# Binding D-ribose pyranase: a minibinder, swap by swap

The target is D-ribose pyranase from Escherichia coli O157:H7.

Target sequence: MKKGTVLNSDISSVISRLGHTDTLVVCDAGLPIPKSTTRIDMALTQGVPSFMQVLGVVTNEMQVEAAIIAEEIKHHNPQLHETLLTHLEQLQKHQGNTIEIRYTTHEQFKQQTAESQAVIRSGECSPYANIILCAGVTF

Starting minibinder: SPSSAEIARDERLAEAFVEKALRYFAENREEIKEILRQQRGGSTSPEVLRAVEEQLDQLIENNIREWREYPEYFADFFEEELQ

Computed backbone of the complex, before any changes:
Amino acid sequence: MKKGTVLNSDISSVISRLGHTDTLVVCDAGLPIPKSTTRIDMALTQGVPSFMQVLGVVTNEMQVEAAIIAEEIKHHNPQLHETLLTHLEQLQKHQGNTIEIRYTTHEQFKQQTAESQAVIRSGECSPYANIILCAGVTF
Amino acid sequence: SPSSAEIARDERLAEAFVEKALRYFAENREEIKEILRQQRGGSTSPEVLRAVEEQLDQLIENNIREWREYPEYFADFFEEELQ
């Protein structure tokens, strides 16, 4: 996974530049990415790395105060939705804060990705596996 | 609501992509297994190697099922990859 180390450096660079209230997107292979938005493509092959693998790397390096998820995940990808909520609960315990979870429609979600500092694309091939992470303060 | 033509187009794209993906998985099987093995800590134990085989088979099966179930969701991705 030597290529993952290089991609981690790119992710760390974006995270280091995040200001309070800036956002970062982690997405599946199918999410349209606006041409104007910085794209960090981590998809090495179909399904690898997974959404949760990329999310784990990102949330290990940034303070998260809120997360935005498309509501459609609840119906179309309920198992991943539950895994994601468990991850966010564990993350907020680790951070010592509360992560506000907001749901939007998928259409609203796509519109908001244009305002994010970067979109990190995983190889995840299940649908609606996307999250907007809202940066918090760390001192 | 999507038209019959849009549905048919998305389903054709999905099937074309499935064919390409199956070839890709077959041709790159050992490389993909190495990636999965490294994600499991790089062990060469028979148990890990068997788990990697099962994981790859499951990944392929799940991906194909999702692509066929949600062709409209992945249509732009299919089109990009088929170029």

Every structure and effect here is computed rather than measured, with outcomes drawn from comparisons of predicted interfaces.

## Round 1: Tyr70Trp/Glu80Tyr

Is binding increased, decreased or unchanged by Tyr70Trp/Glu80Tyr?

Prediction: Decreased. The starting design remains the template, the best design so far.

In the template, the binder's loop residue Tyr70 hydrogen-bonds to target His76 and rests against Pro127, while Glu80 on binder helix 3 forms salt bridges with target Arg39 and Arg121. The swaps remove a hydroxyl and a negative charge, respectively. Either could matter, but the variant cannot be placed reliably on the target.

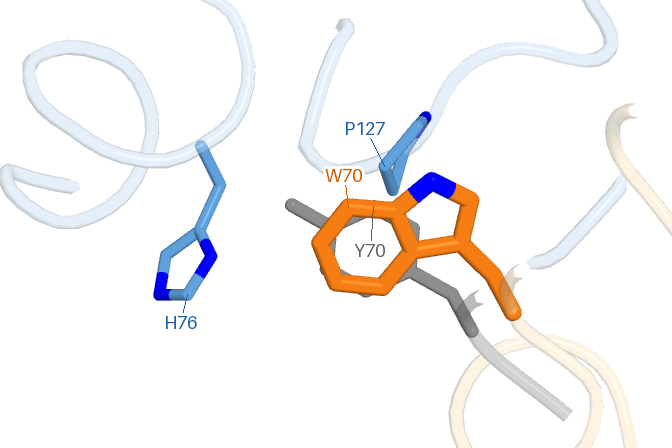
Tyr70Trp beside target His76 and Pro127, with the old side chain gray, the new one orange and target residues blue. Dashes in these pictures mark polar contacts in a single prediction; a bond that most other predictions lack is treated as absent in the text.

## Round 2: Tyr70Gln/Asp76Glu

Would Tyr70Gln/Asp76Glu bind better or worse than the template?

Prediction: Neither; about the same.

Binder Gln70 keeps the contact with target Pro127 but lets go of His76. On binder helix 3, the longer Glu76 settles against target Pro32, which aspartate only grazes, and binder Glu31 gains a salt bridge with target Lys2. Gains and losses may cancel, and neither swap is kept.

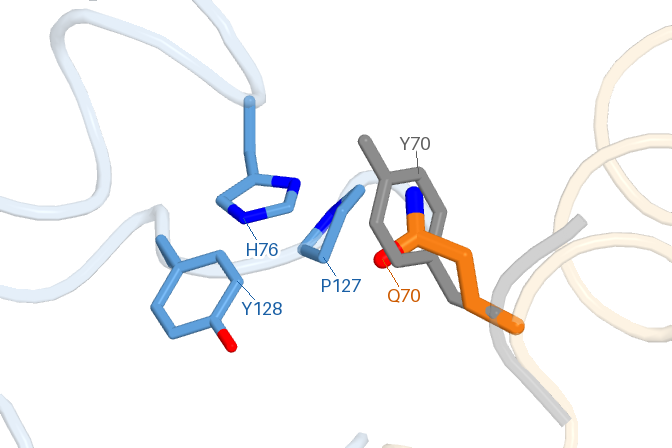
Tyr70Gln with target His76, Pro127 and Tyr128.

## Round 3: Leu59Ile/Tyr70Asn

Does Leu59Ile/Tyr70Asn favor binding or disfavor it?

Prediction: Disfavors it, so the template stands.

Leu59 on binder helix 2 lies against target Gly47. Isoleucine branches closer to the backbone, while asparagine at 70 lacks the ring that meets target His76 and Pro127. With no dependable model of this complex, the blame cannot be assigned.

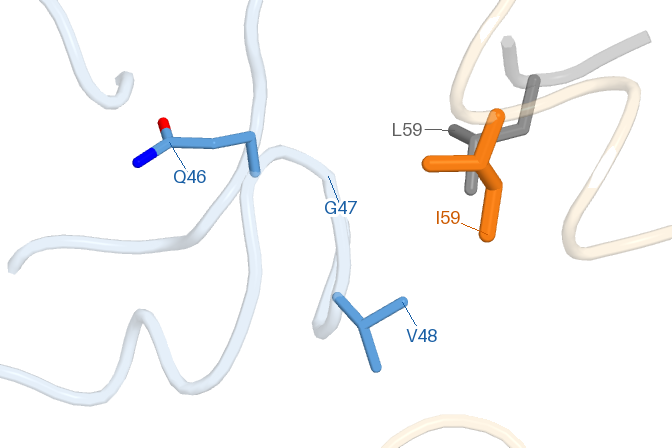
Leu59Ile with target Gln46, Gly47 and Val48.

## Round 4: Ala21Gln/Leu59Ile

Which should bind more strongly, Ala21Gln/Leu59Ile or the template?

Prediction: The variant appears far stronger and becomes the template.

Ala21 on binder helix 1 has no lasting contact, whereas glutamine just reaches target Gln46. Binder Ile59 trades leucine's packing against target Gly47 for a light brush along Gln46, Gly47 and Val48. Such faint contacts do not explain so large a gain, and the credit belongs to the pair.

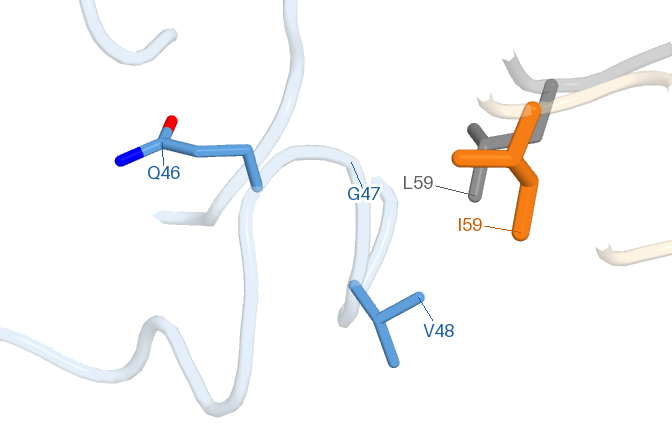
Leu59Ile beside target Gln46, Gly47 and Val48.

## Round 5: Glu66Asn/Phe74Tyr

Does Glu66Asn/Phe74Tyr gain or lose affinity?

Prediction: It loses affinity and is set aside.

Glu66 on binder helix 2 and Phe74 on helix 3 both press against target Cys125 and Ser126. Their replacements give up that packing for hydrogen bonds to the Cys125 backbone, and binder Asn63 loses its bond to the backbone of target Gln46. The new bonds may not repay the disturbed fit.

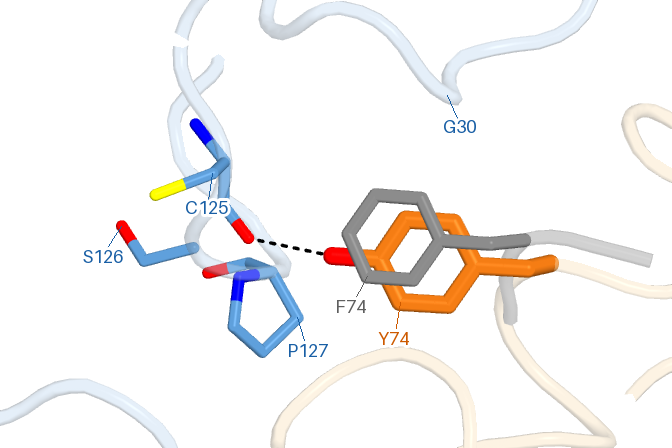
Phe74Tyr with target Gly30, Cys125, Ser126 and Pro127.

## Round 6: Tyr73Asn/Phe77Tyr

Is Tyr73Asn/Phe77Tyr worth making?

Prediction: Probably not; binding is expected to fall sharply.

Tyr73 on binder helix 3 hydrogen-bonds to target Asp28, Asn130 and the Tyr128 backbone, and nestles among Gly30, His106 and Pro127. A turn away, binder Phe77 touches target Ala29 and Gln46. Asparagine is probably too small to do tyrosine's work, although the swaps come together and the variant's placement is uncertain.

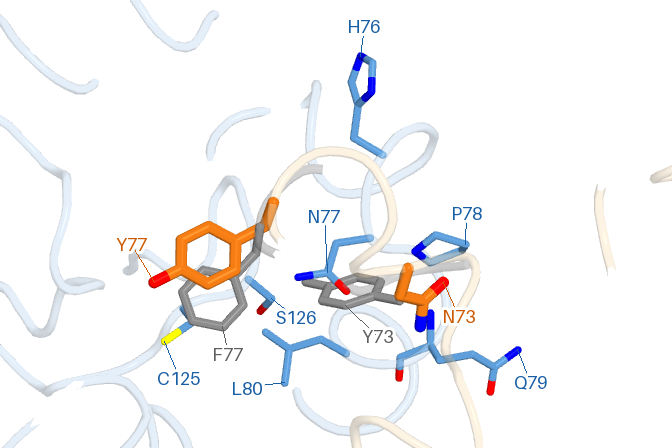
Tyr73Asn/Phe77Tyr, with the old binder overlaid on the new pose, near target His76 to Leu80, Cys125 and Ser126.

## Round 7: Tyr70Asn/Phe77Tyr

Does Tyr70Asn/Phe77Tyr leave binding increased, decreased or unchanged?

Prediction: Essentially unchanged, and the template stays.

Binder Asn70 retains target Pro127 but loses His76. Binder Tyr77 lies against target Ala29 and Gly30 and adds hydrogen bonds to Gln46 and Arg121, perhaps compensating. Because Tyr77 is tolerated here, Tyr73Asn looks the likelier cause of the drop in round 6.

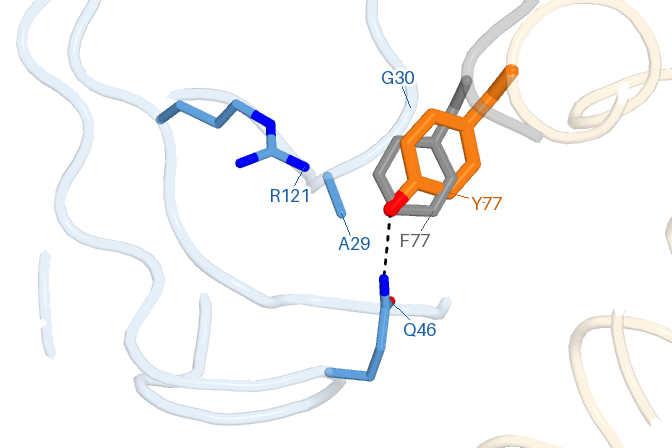
Phe77Tyr with target Ala29, Gly30, Gln46 and Arg121.

## Round 8: Ile32Gln/Tyr70Val

Would Ile32Gln/Tyr70Val bind better or worse than the template?

Prediction: Far worse.

Ile32 on binder helix 1 leans on target Thr45, and glutamine makes that nonpolar side chain polar. Valine at 70 has neither tyrosine's reach nor its hydroxyl for bonding to target His76. Both are plausible costs, but no trustworthy pose emerges to distinguish them.

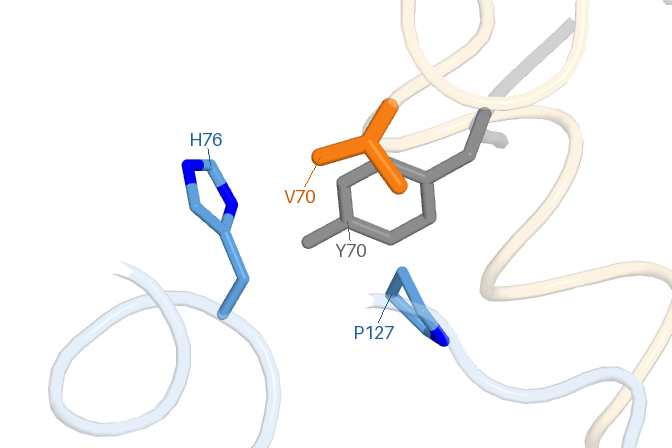
Tyr70Val with target His76 and Pro127.

## Round 9: Thr44Asp/Tyr70Asn

Is binding favored or disfavored by Thr44Asp/Tyr70Asn?

Prediction: Neither, it seems, and the swaps are dropped.

Binder loop position 44 makes no lasting contact as threonine or aspartate. Binder Asn70 again holds target Pro127 without His76. This suggests that the His76 hydrogen bond is dispensable in some settings.

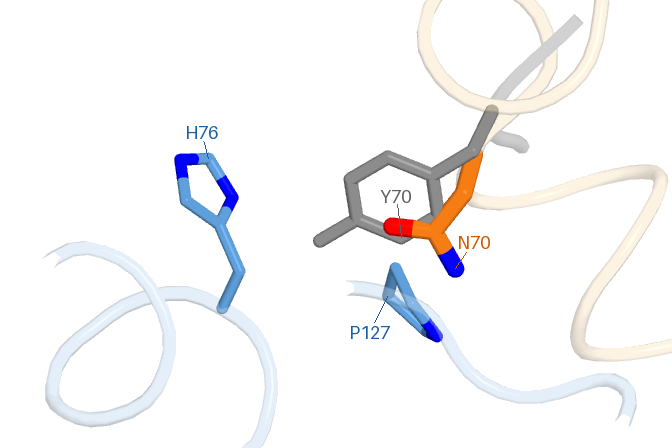
Tyr70Asn with target His76 and Pro127.

## Round 10: Leu36Met/Glu66Phe

How does Leu36Met/Glu66Phe rank against the template?

Prediction: The template binds much more strongly.

Leu36 on binder helix 1 sits against target Val48, a contact that flexible methionine fails to hold. Binder Phe66 shifts from target Cys125 and Ser126 to Ser126 and Pro127. Binder Tyr24 gains a hydrogen bond to target Thr45, but binder Ile32, Ile35 and Asn63 lose their holds on target Thr45, Leu44 and Gln46, respectively. A poorer fit along that target loop may be responsible.

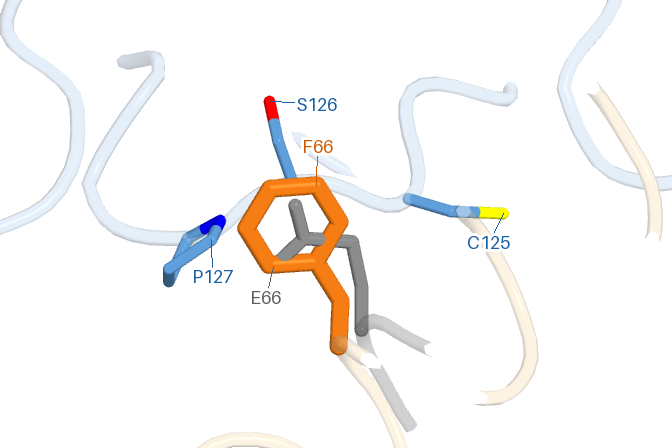
Glu66Phe with target Cys125, Ser126 and Pro127.

## Round 11: Asp76Glu

Is affinity gained or lost with Asp76Glu alone?

Prediction: Lost, so Asp76 stays.

The extra methylene again brings the side chain against target Pro32. Elsewhere, despite some new packing, binder Tyr70 loses a hydrogen bond to target His76, and binder Ile32 and Tyr73 slip from target Thr45 and Gly30, respectively. The local gain seems to cost more across the interface than it returns.

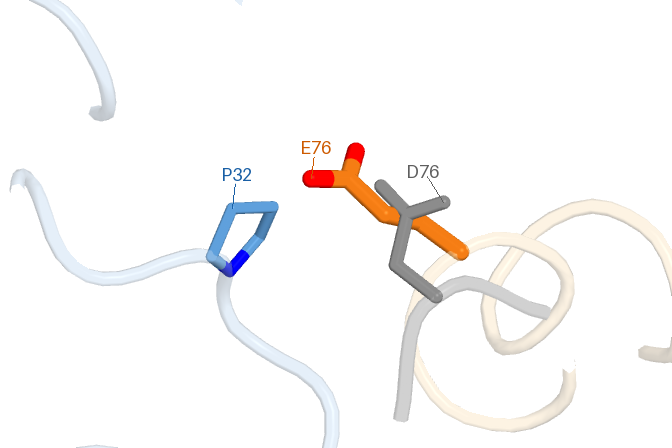
Asp76Glu with target Pro32.

## Round 12: Glu54Ala/Glu66Asn

What about Glu54Ala/Glu66Asn: is it worth it?

Prediction: Probably, yes. A gain in binding is expected, and this becomes the template.

Position 54 on binder helix 2 has no stable contact before or after, and binder Asn66 meets target Cys125 and Ser126 as glutamate does. The contacts therefore leave the gain unexplained. Less negative charge or alanine's preference for helices might help. Since Asn66 is acceptable here, suspicion for round 5 shifts toward Phe74Tyr.

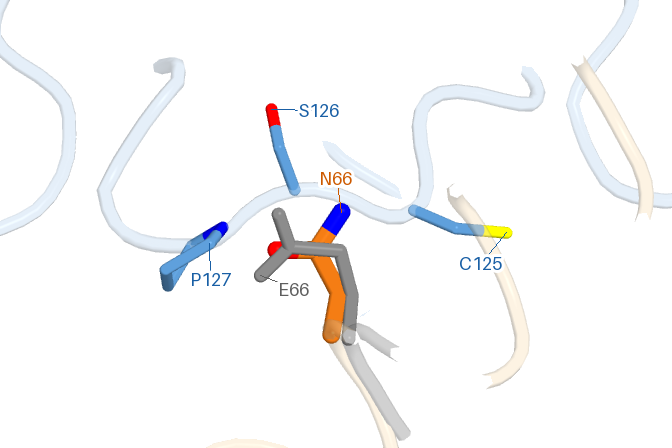
Glu66Asn with target Cys125, Ser126 and Pro127.

## Round 13: Tyr24His

How would you classify binding after Tyr24His: increased, decreased or unchanged?

Prediction: Slightly increased, and the swap joins the template.

On binder helix 1, both rings only skim target Thr45. Nearby, binder Gln21 now packs against target Gln46. The smaller histidine may let the helix settle a little closer, though so small an effect supports only a tentative explanation.

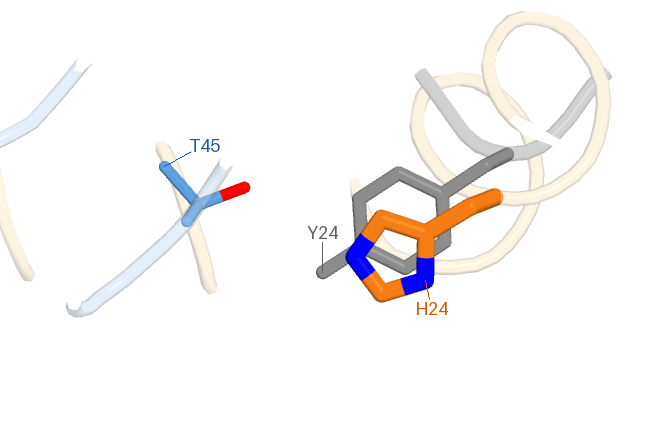
Tyr24His with target Thr45.

## Round 14: Ile7Val/Val18Ala

Should Ile7Val/Val18Ala bind better or worse than the template?

Prediction: About the same, so neither swap is carried forward.

Both trim nonpolar side chains on binder helix 1 that have no regular contact with the target in either form. Binder Gln38 picks up target Met1, while binder Leu36 loses target Val48, apparently an even trade.

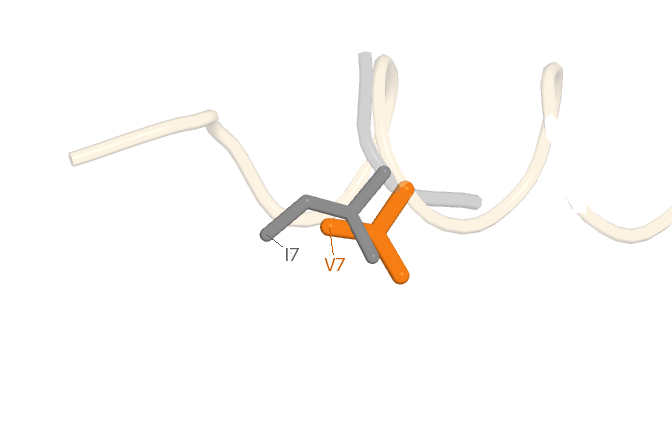
Ile7Val, with no target residue near enough to draw.

## Round 15: Phe74Ser

Does Phe74Ser favor binding or disfavor it?

Prediction: Strongly disfavors it.

Binder Phe74 spans target Gly30, Cys125, Ser126 and Pro127, compact loop residues that offer a good resting surface for a ring. With small, polar serine there, no convincing bound arrangement is found. This lone swap points to the ring's packing as a mainstay of the interface.

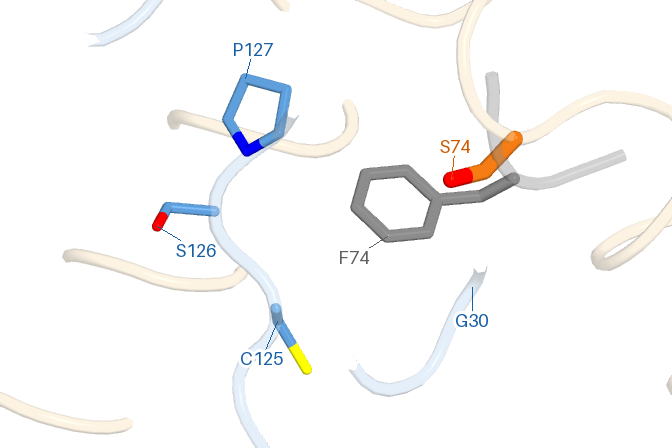
Phe74Ser with target Gly30, Cys125, Ser126 and Pro127.

## Round 16: Tyr70His

Which ranks as the stronger binder, Tyr70His or the template?

Prediction: The template.

Binder His70 keeps target Pro127 but loses His76, while binder Tyr73 and Phe77 lose packing against target Gly30 and Gln46, respectively. Asparagine and glutamine also give up His76 in pairs that show no net penalty, so that missing bond is probably only part of the explanation.

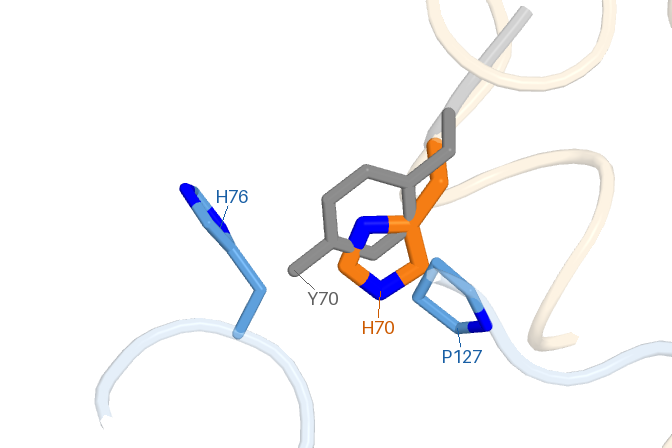
Tyr70His with target His76 and Pro127.

## Round 17: Asn63Phe/Asn66Tyr

Does Asn63Phe/Asn66Tyr gain or lose affinity?

Prediction: It loses a great deal.

Asn63 on binder helix 2 hydrogen-bonds to the backbone of target Gln46. Phenylalanine touches Gln46 and Cys125, but its side chain cannot make that bond. Binder Tyr66 extends to target Pro127, while binder Leu36 parts from target Val48. Despite new hydrogen bonds elsewhere, the added bulk may distort the fit, echoing round 10.

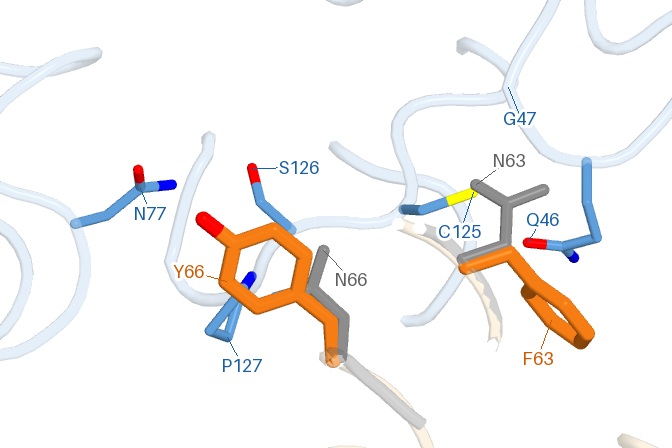
Asn63Phe/Asn66Tyr with target Gln46, Gly47, Asn77 and Cys125 to Pro127.

## Round 18: Gln39Ile/Asn66Ser

Would Gln39Ile/Asn66Ser be worthwhile?

Prediction: Not for binding; little change is expected, and the template stays.

Position 39 on binder helix 1 only brushes target Leu44, Val48 and Gln53 with either side chain. Binder Ser66 exchanges packing against target Cys125 and Ser126 for a hydrogen bond to the Cys125 backbone. Another small polar residue thus seems acceptable here.

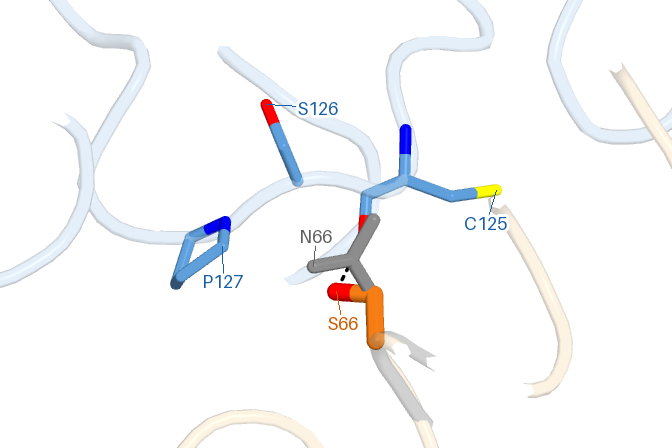
Asn66Ser with target Cys125, Ser126 and Pro127.

## Round 19: Asp76Tyr

Is binding increased, decreased or unchanged by Asp76Tyr?

Prediction: Roughly unchanged, so the swap is not kept.

Tyrosine lies against target Pro32, which aspartate scarcely reaches, while binder Gln21 loses its packing with target Gln46. As with glutamate, reaching Pro32 brings no net benefit.

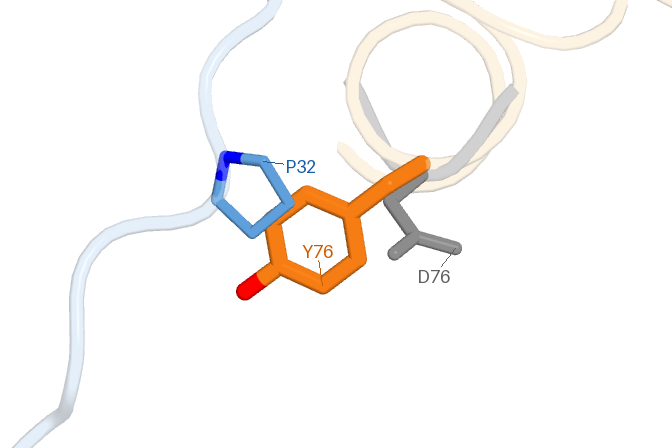
Asp76Tyr with target Pro32.

## What the target wants from a binder

The best design is the template from round 13, carrying Ala21Gln/Tyr24His/Glu54Ala/Leu59Ile/Glu66Asn. It is predicted to bind far better than the start, through a confidently modelled interface.

Final sequence: SPSSAEIARDERLAEAFVEKQLRHFAENREEIKEILRQQRGGSTSPEVLRAVEAQLDQIIENNIRNWREYPEYFADFFEEELQ

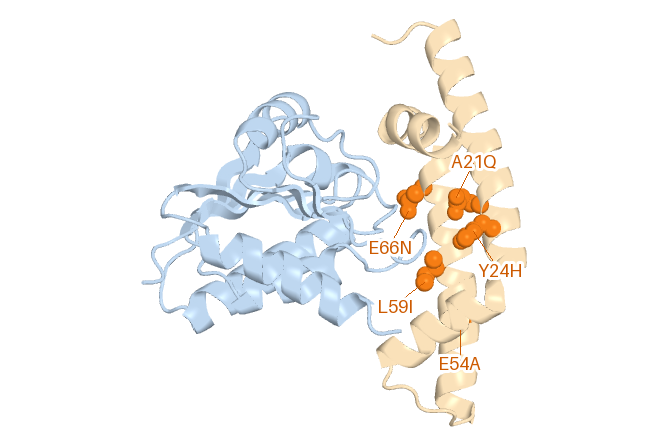
The whole final complex, with the target pale blue, the binder pale orange and side chains that differ from the start as orange spheres.

The predictions favor aromatic residues on binder helix 3, set against the target loops around Gly30 and Pro127. Phe74 supplies a nonpolar ring, and Tyr73 combines packing with hydrogen bonds to target Asp28, Tyr128 and Asn130. Binder position 77 appears to accept phenylalanine or tyrosine. Tyrosine remains the safest choice at loop position 70, although asparagine and glutamine pass in some pairs. Binder Glu80 offers a negative charge to target Arg121, a contribution never tested alone.

On binder helix 2, the predictions favor modest polar side chains: Asn63 for the backbone of target Gln46, and asparagine or perhaps serine at 66 beside target Cys125. Binder Trp67 bridges those same target residues. On binder helix 1, Phe17, Gln21 and Phe25 gather around target Gln46, while the binder's aliphatic Ile32, Ile35 and Leu36 meet target Thr45, Leu44 and Val48. Binder Gln21 with Ile59 gives the largest predicted gain, Ala54 with Asn66 a further one, and His24 a slight one.

The predictions argue most clearly against serine at binder position 74 and, from paired swaps, against shrinking Tyr73 or putting bulky rings at 63 and 66. Histidine at 70 and glutamate at 76 are also disfavored, as tyrosine at 74 may be. Overall, they favor preserving the aromatic cluster and its neighboring hydrogen bonds over adding bulk to reach more of the target.